Redesigning a minibinder for a sugar transporter subunit

A tyrosine in a surface loop, followed closely by a proline and a leucine, offers a binder an aromatic ring and a greasy ledge. It belongs to our target, PTS sugar transporter subunit IIB from Entomospira. Every structure and binding outcome here is a computational prediction, computed rather than measured.

The target sequence is: MLRILLTCSGGMSSAMVVNALIKEGKNRGLEIESKAVGTADVAKELDSSKWDGILVAPQVRHMLDGLRPTAESHGVPIVAIKPQAYSPLGAKFLMEHLKEMNLID

The starting binder, a 78-residue minibinder, is: SDEIRRREDEIIRRARAVVEELEEEDDEGAQLFAELLRSLIRELRQEDERNEEAVESFIEFLEALVKFILKYLKKLES

Structure prediction before any mutation:
């Protein structure tokens, strides 16, 4: 089970991306649990649950530098994902990000 | 600022035009991209204009995504 937190601006677009990530995990035989939260909720999520990685949605990429200390203090890798990954057909790009984060082979 | 507002208006116009092109395609991927773009346009319009960094990041994202989608549309023609 791999637990991946997507931080975003809120709205329906994040649900599409979370669902695409979970579906691609299933296609590869990998159980992924994921949800999207606003950038202001990241610290609370890290305090209340264990996460394996944080993906920063492109529309909030400006928040990455501010979020990095919080992620590092919890030992959780954090990256901003590229625009192509933030799409219903971008699941392979999402998996490439997870691979670069050393979360999958 | 007035420049960020002008950029925002322009990318929304461009994205809406791309949505119309996507909706004309009998292709599941195109329909999913149209749904995504419609959602993102709505999200951008809801951003607080006083948070210029957030609006700028969003504009840059939409600009990059539209370019990617236009390449997708071009492949459907071939």
């Amino acid at each position: 089970m791999l637990r991946i937190l997507l931080t975003c601006s809120g709205g329906m677009s994040s649900a599409m991306v979370v669902n695409a990530l979970i579906k691609e995990g299933k296609n590869r035989g990998l159980e992924i649990e994921s949800k999207a939260v606003g950038t202001a909720d990241v610290a609370k999520e890290l305090d209340s649950s264990k996460w394996d990685g944080i993906l920063v949605a492109p529309q909030v990429r400006h928040m990455l530098d501010g979020l990095r200390p919080t992620a590092e203090s919890h030992g959780v890798p954090i990256v901003a994902i590229k625009p192509q990954a933030y799409s219903p057909l971008g699941a392979k790009f999402l998996m490439e990000h997870l691979k670069e984060m050393n979360l999958i082979d | 600022s007035d420049e960020i507002r002008r950029r925002e208006d322009e990318i929304i116009r461009r994205a809406r035009a791309v949505v119309e092109e996507l909706e004309e395609e009998d292709d599941e991927g195109a329909q999913l991209f149209a749904e995504l773009l419609r959602s993102l346009i709505r999200e951008l319009r809801q951003e607080d204009e006083r948070n210029e960094e957030a609006v700028e990041s969003f504009i840059e994202f939409l600009e990059a995504l539209v370019k990617f989608i236009l390449k997708y549309l071009k492949k459907l023609e071939s």

The binder meets the target with its second and third helices. Each variant is built on the running best, initially this starting design, and compared with it.

1. The first variant has aspartate in place of Ser57, a third-helix residue that touches and hydrogen-bonds to target His62. Taken on its own, the mutation appears binding-neutral in the model. Aspartate adds a bond to the His62 backbone, but binder Glu43 loses one to target Ser9, perhaps cancelling the benefit. Serine stays.

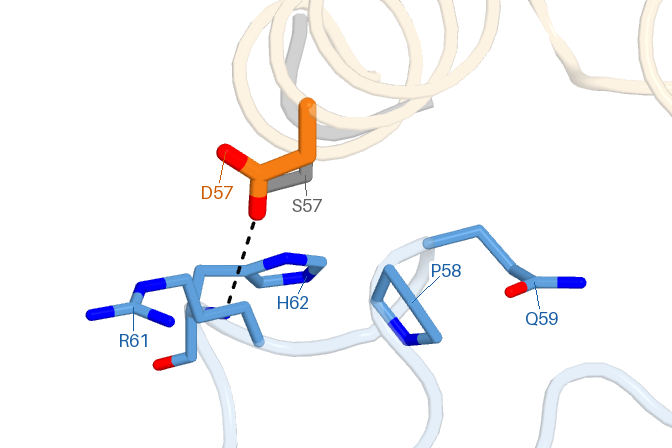
Aspartate in place of Ser57 near target Arg61 and His62, with the old side chain gray, the new one orange and target residues blue. Dashes in these pictures mark polar contacts in a single prediction; the description keeps to bonds found in a majority of the models.

2. Next is isoleucine in place of Leu36, which reaches from the second helix to target Ser13, Met16, Tyr86, Ser87 and Pro88. Predicted binding is far weaker than in the running best. No reliable pose emerges. Isoleucine branches right beside the backbone, which may suit both the helix and this hollow poorly.

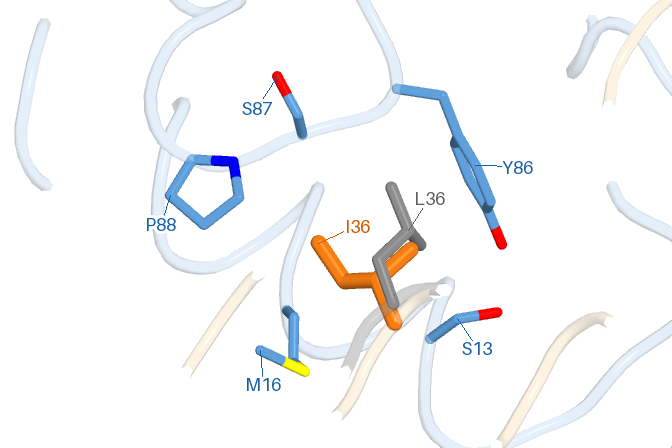
Isoleucine in place of Leu36, with target Ser13, Met16, Tyr86 and Pro88.

3. This variant puts leucine in place of Phe58, a third-helix ring resting against target Gln59. The computed result is a large loss. The model cannot place the binder with confidence, so the ring may matter more than its modest contact suggests, perhaps by bracing the binder's helices.

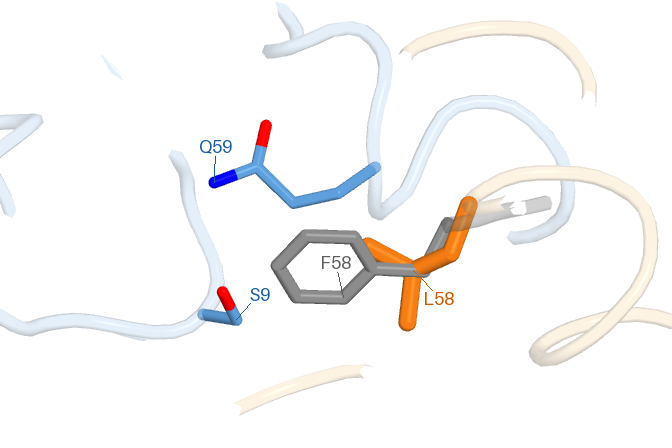
Leucine in place of Phe58, with target Ser9 and Gln59.

4. The second helix takes alanine in place of Gly29, tryptophan in place of Ser39, isoleucine in place of Leu40 and tyrosine in place of Glu43. Gly29 grazes target Leu89, the other three meet target Ser13, and Glu43 also hydrogen-bonds to target Ser9 and Gln59. Modelled binding deteriorates sharply. The pose is uncertain; crowding around Ser13 is plausible, though no single mutation can be blamed.

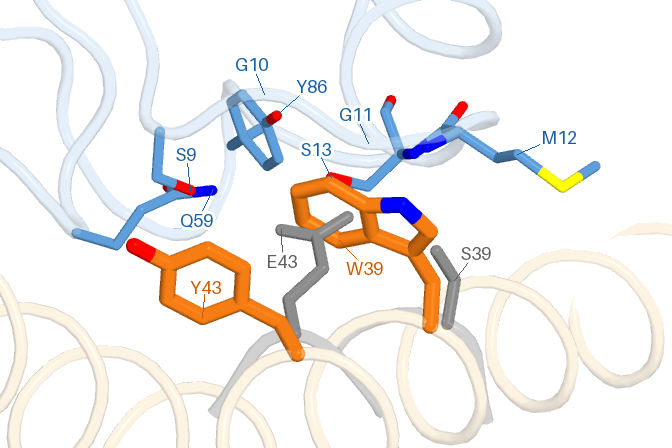
Tyrosine in place of Glu43 and tryptophan in place of Ser39, overlaid on the earlier pose near target Ser9, Ser13 and Gln59.

5. Here valine stands in place of Leu36, the residue bridging target Met16 and the Tyr86 loop. The mutation weakens predicted binding. Valine keeps only Met16, and binder Phe33, Glu35 and Ser39 lose contacts too. It is probably too short, though the contacts do not explain why isoleucine fares worse still.

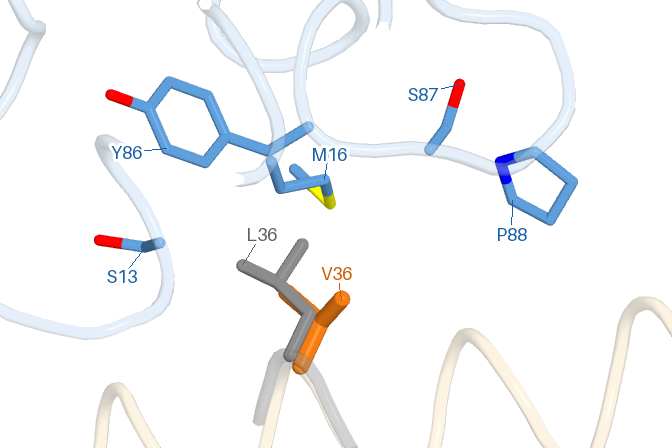
Valine in place of Leu36, with target Met16, Tyr86 and Pro88.

6. This variant combines methionine in place of Leu36, aspartate in place of Glu43, leucine in place of Glu53 and glutamate in place of Ala54. The first two original residues flank target Ser13; Glu53 touches target His62 and Ala54 skims it. The binder is predicted to be a comparable hit to the running best. Methionine preserves leucine's contacts, Asp43 loses glutamate's hydrogen bonds, and Leu53 and Glu54 both touch His62. Gains may offset losses, and nothing is carried forward.

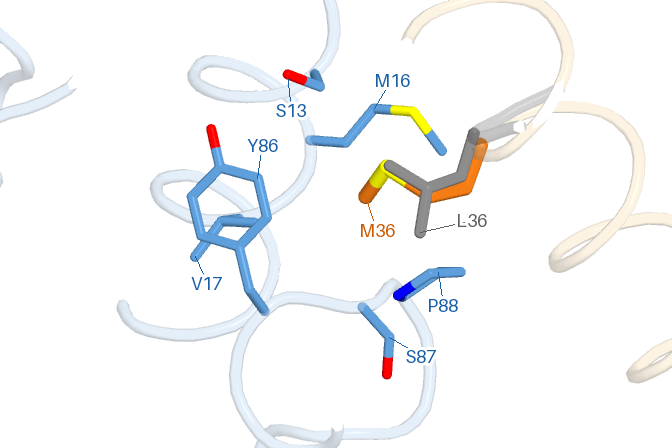
Methionine in place of Leu36, with target Ser13, Met16 and Tyr86.

7. Now come lysine in place of Leu40, aspartate in place of both Glu47 and Glu53, and tryptophan in place of Phe58. The originals respectively meet target Ser13, Ser9 (faintly), His62 and Gln59. Together, the mutations appear to disfavor binding strongly in the model. No dependable pose results. Burying lysine's charge could be costly, but its effect is not isolated.

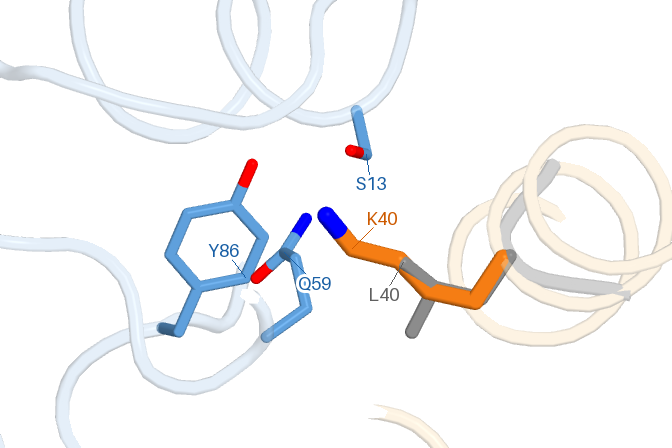
Lysine in place of Leu40, overlaid on the earlier pose near target Ser13, Gln59 and Tyr86.

8. A single mutation puts tryptophan in place of Leu40, which lies against target Ser13. The modelled bond with the target is much weaker than in the running best. The binder finds no convincing pose, possibly because there is little room for a double ring.

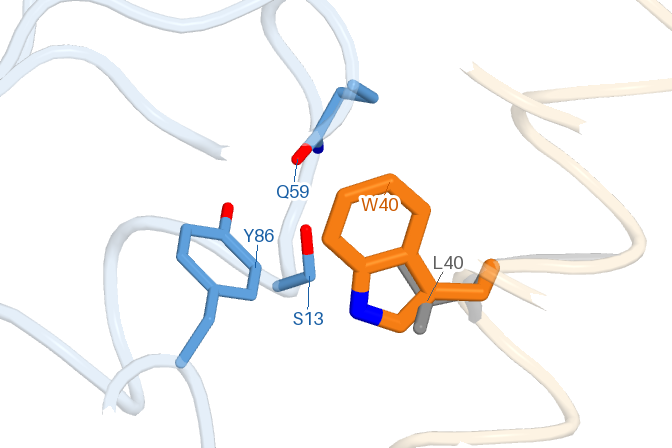
Tryptophan in place of Leu40, overlaid on the earlier pose near target Ser13, Gln59 and Tyr86.

9. This variant has tryptophan in place of Leu32, histidine in place of Glu53, leucine in place of Phe58 and methionine in place of Phe61. The first three originals touch target Pro88, His62 and Gln59 respectively, while Phe61 spans target Pro58, Gln59, Pro83 and Tyr86. The prediction is a heavy loss. The pose is unresolved, and Leu58, already damaging alone, could be explanation enough.

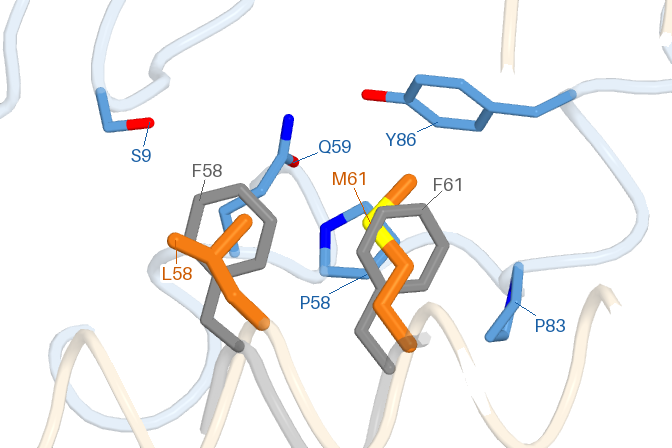
Methionine in place of Phe61 and leucine in place of Phe58, with target Pro58, Gln59, Pro83 and Tyr86.

10. Histidine goes in place of Leu40, beside target Ser13. Binding is expected to deteriorate greatly. Again the model settles on no trustworthy pose. Every replacement tried here, alone or in company, accompanies a large loss, suggesting a need for leucine's particular nonpolar shape.

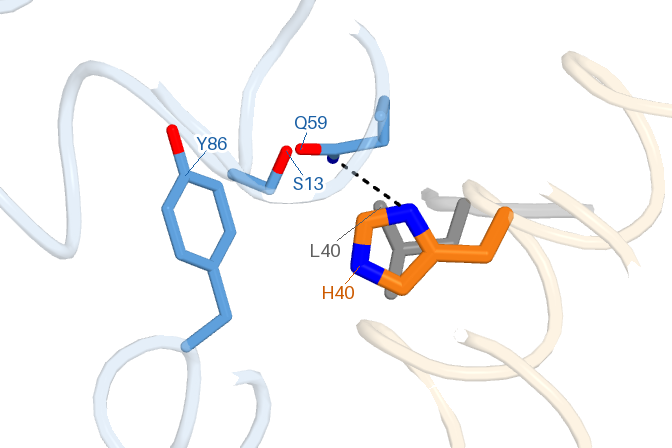
Histidine in place of Leu40, with target Ser13, Gln59 and Tyr86.

11. The next mutation is phenylalanine in place of Leu36, between target Ser13, Met16 and the Tyr86 loop. It greatly improves predicted binding. The ring keeps all of leucine's partners and adds target Val17, while binder Phe68 gains target Phe93. Better filling of the hollow seems to outweigh some lost contacts, including binder Glu43's bond to target Ser9 and binder Glu60's salt bridge to target Arg61. This becomes the running best.

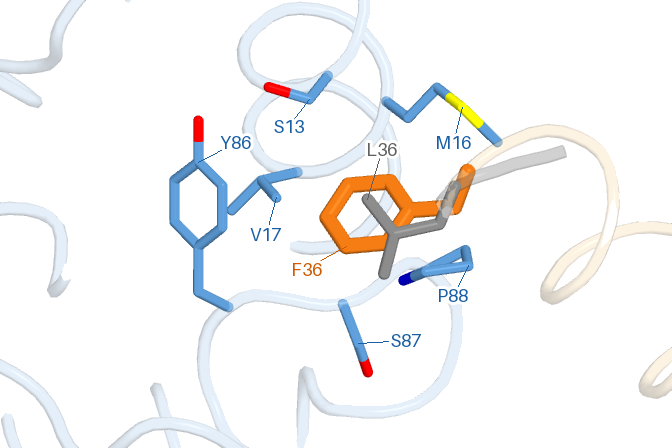
Phenylalanine in place of Leu36, with target Met16, Val17, Tyr86 and Pro88.

12. This variant carries phenylalanine in place of both Leu32 and Glu47, asparagine in place of Phe36 and tryptophan in place of Phe58. Phe36 fills the hollow, Leu32 touches target Pro88, loop residue Glu47 grazes target Ser9, and Phe58 meets target Gln59. The binder is a far weaker predicted hit. Its pose shifts, Phe32 adds target Ser87, and binder Phe33, Glu35 and Leu40 lose contacts. Small, polar Asn36 only brushes target Met16 and Tyr86, making it a likely contributor.

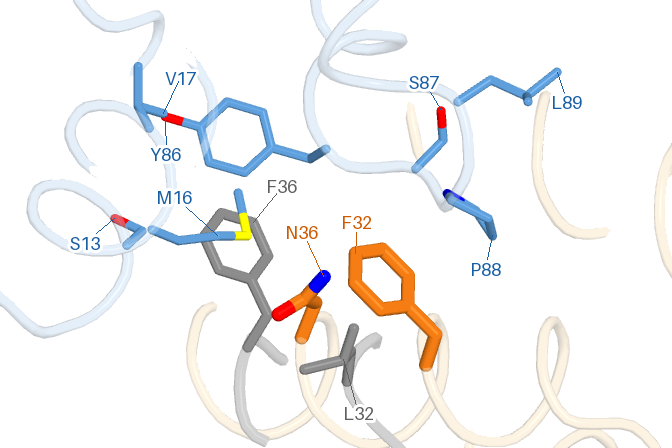
Asparagine in place of Phe36 and phenylalanine in place of Leu32, with target Met16, Tyr86 and Pro88.

13. Lysine goes in place of Glu43, which now touches target Gly11 and hydrogen-bonds to target Ser13 and the backbone of Met12 and Ser13. Taken alone, it appears strongly unfavorable to modelled binding. Lysine turns to target Ser9, and new contacts elsewhere fail to compensate. Backbone NH groups at the start of a helix generally welcome negative charge, which may explain why shorter aspartate is tolerated in variant 6 while lysine is not.

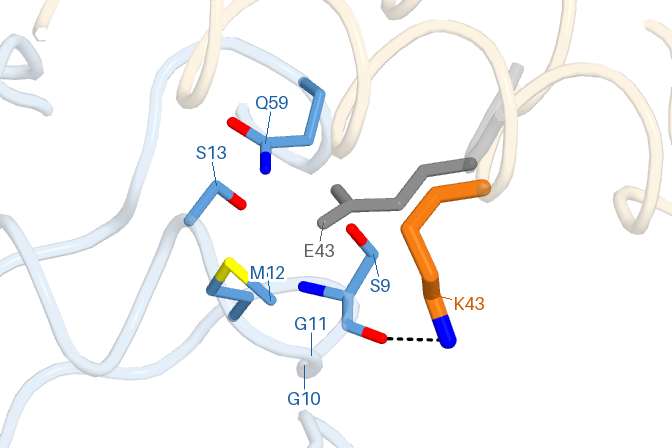
Lysine in place of Glu43, with target Ser9, Gly11, Met12 and Ser13.

14. Here leucine is in place of Phe68, a third-helix contact for target Gln84 and Phe93. Predicted binding is about as strong as in the running best. Leucine keeps Gln84 and trades Phe93 for Pro83, so a ring seems optional here. Phenylalanine stays.

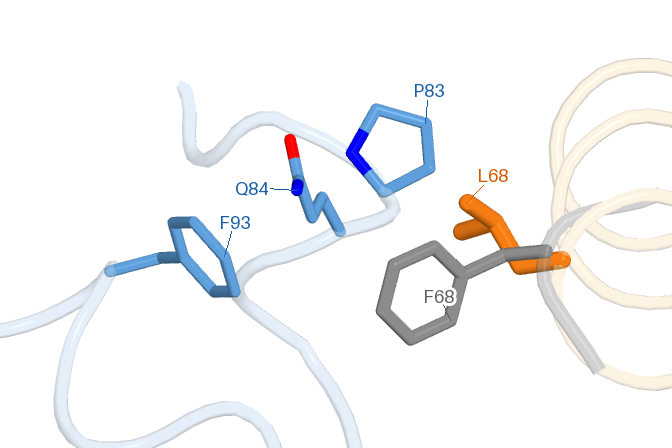
Leucine in place of Phe68, with target Pro83, Gln84 and Phe93.

15. This variant has proline in place of Glu35, methionine in place of Phe36, phenylalanine in place of Leu65 and arginine in place of Phe68. The first two originals share target Met16, Leu65 skims target Pro83 and Ser87, and Phe68 meets target Gln84 and Phe93. The computed result is a large loss. Phe65 touches Ser87 and Arg68 bonds to Pro83's backbone, but Met36 misses target Val17, and binder Ala64 and Tyr72 lose contacts. Proline may also distort the helix; the causes cannot be separated.

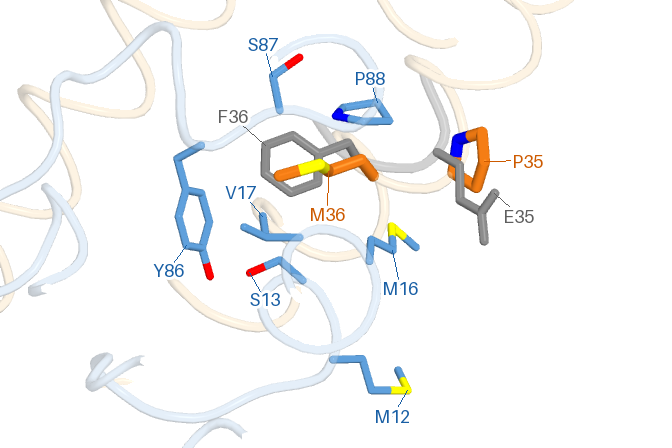
Methionine in place of Phe36 and proline in place of Glu35, with target Met16, Val17 and Tyr86.

16. Next comes leucine in place of Phe33, a second-helix residue lying on target Pro88 and Leu89. Binding probably improves, according to the model. Leucine keeps both partners, and binder Phe68 loses target Phe93, so the contacts do not explain the gain. The smaller side chain may simply sit more comfortably. This is the new running best.

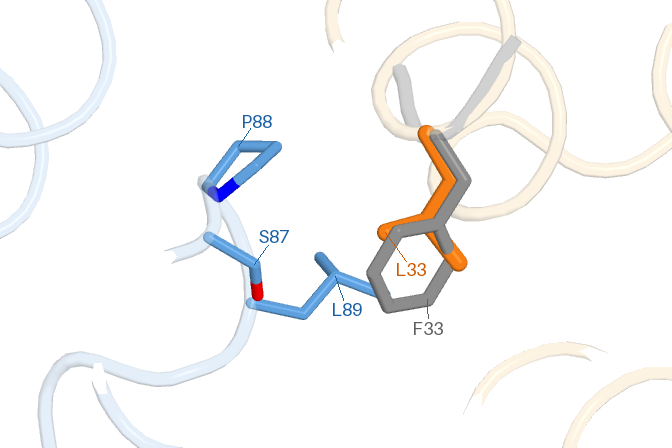
Leucine in place of Phe33, with target Ser87, Pro88 and Leu89.

17. The third helix takes proline in place of Glu53, glutamate in place of Ala54, aspartate in place of Ser57 and tyrosine in place of Phe68. The first three originals border target His62, and Phe68 touches target Gln84. The combination improves predicted binding. Pro53 and Tyr68 keep their partners, Glu54 lies against target Val60 and His62, and Asp57 touches target Gln59 and hydrogen-bonds to His62 and the Arg61–His62 backbone. The richer network may help, but Asp57 alone was neutral earlier, so credit goes to the set. All four are carried forward.

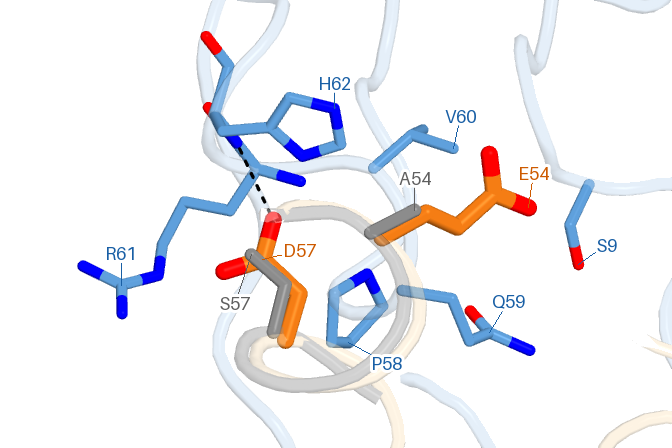
Aspartate in place of Ser57 and glutamate in place of Ala54, with target Gln59, Val60, Arg61 and His62.

18. This variant puts isoleucine in place of Phe36, tryptophan in place of Phe58, lysine in place of Glu60 and methionine in place of Phe61. Glu60 has no lasting target contact, while the rings respectively meet the Met16 hollow, Gln59 and the Pro58–Pro83 patch on the target. The binder is a much weaker predicted hit. No credible pose appears, echoing the earlier trouble with Ile36, though the other mutations may contribute.

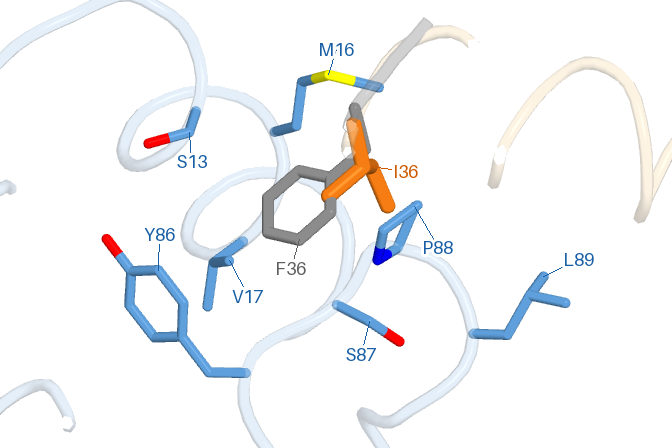
Isoleucine in place of Phe36, overlaid on the earlier pose near target Met16, Val17 and Tyr86.

19. On the first helix, arginine goes in place of Ala17, which has no stable contact with the target. The mutation appears binding-neutral in the model. Arginine makes no steady contact either, presumably being too distant. Alanine stays.

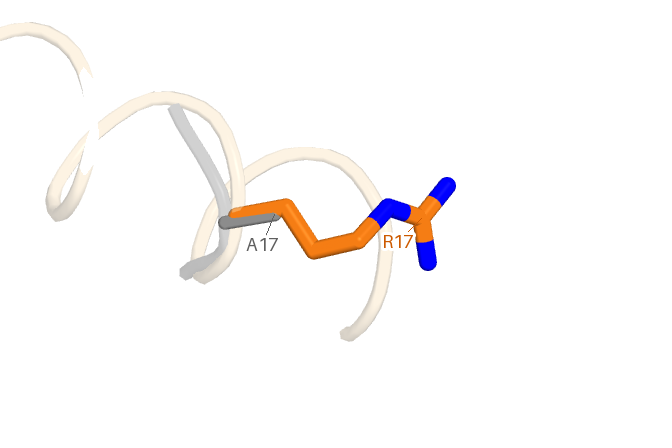
Arginine in place of Ala17, with no target residue near enough to draw.

The overall best is variant 17, with Leu33, Phe36, Pro53, Glu54, Asp57 and Tyr68. It has a confidently modelled interface and is predicted to bind far better than the start.

Its sequence is: SDEIRRREDEIIRRARAVVEELEEEDDEGAQLLAEFLRSLIRELRQEDERNEPEVEDFIEFLEALVKYILKYLKKLES

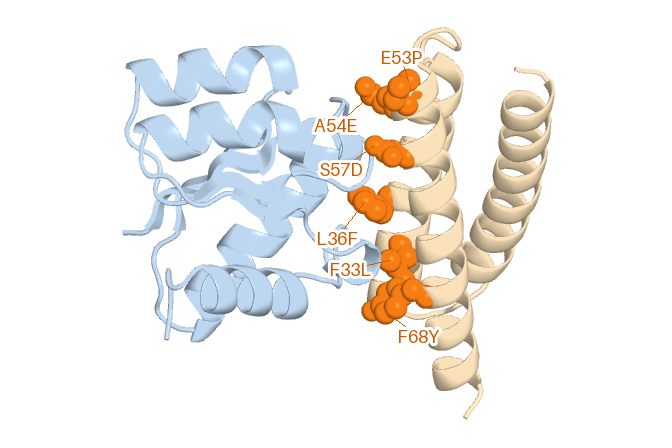
The final complex, with the target pale blue, the binder pale orange and side chains that differ from the start as orange spheres.

What does this target want? The predictions favor, above all, phenylalanine at binder position 36, filling the hollow between target Met16, Val17 and the Tyr86 loop. They also favor leucine at 33 on target Pro88 and Leu89, leucine at 40 against target Ser13, and phenylalanine at 58 against target Gln59. Phe61 covers a broad patch, though it is never changed alone.

Among polar contacts, the predictions favor an acidic residue at binder position 43, facing the backbone of target Met12 and Ser13. Glu54 and Asp57 suit the area around target His62 as part of a set with Pro53 and Tyr68. Position 68 seems flexible. The models argue against isoleucine or valine at 36, tryptophan or histidine at 40, lysine at 43 and leucine at 58.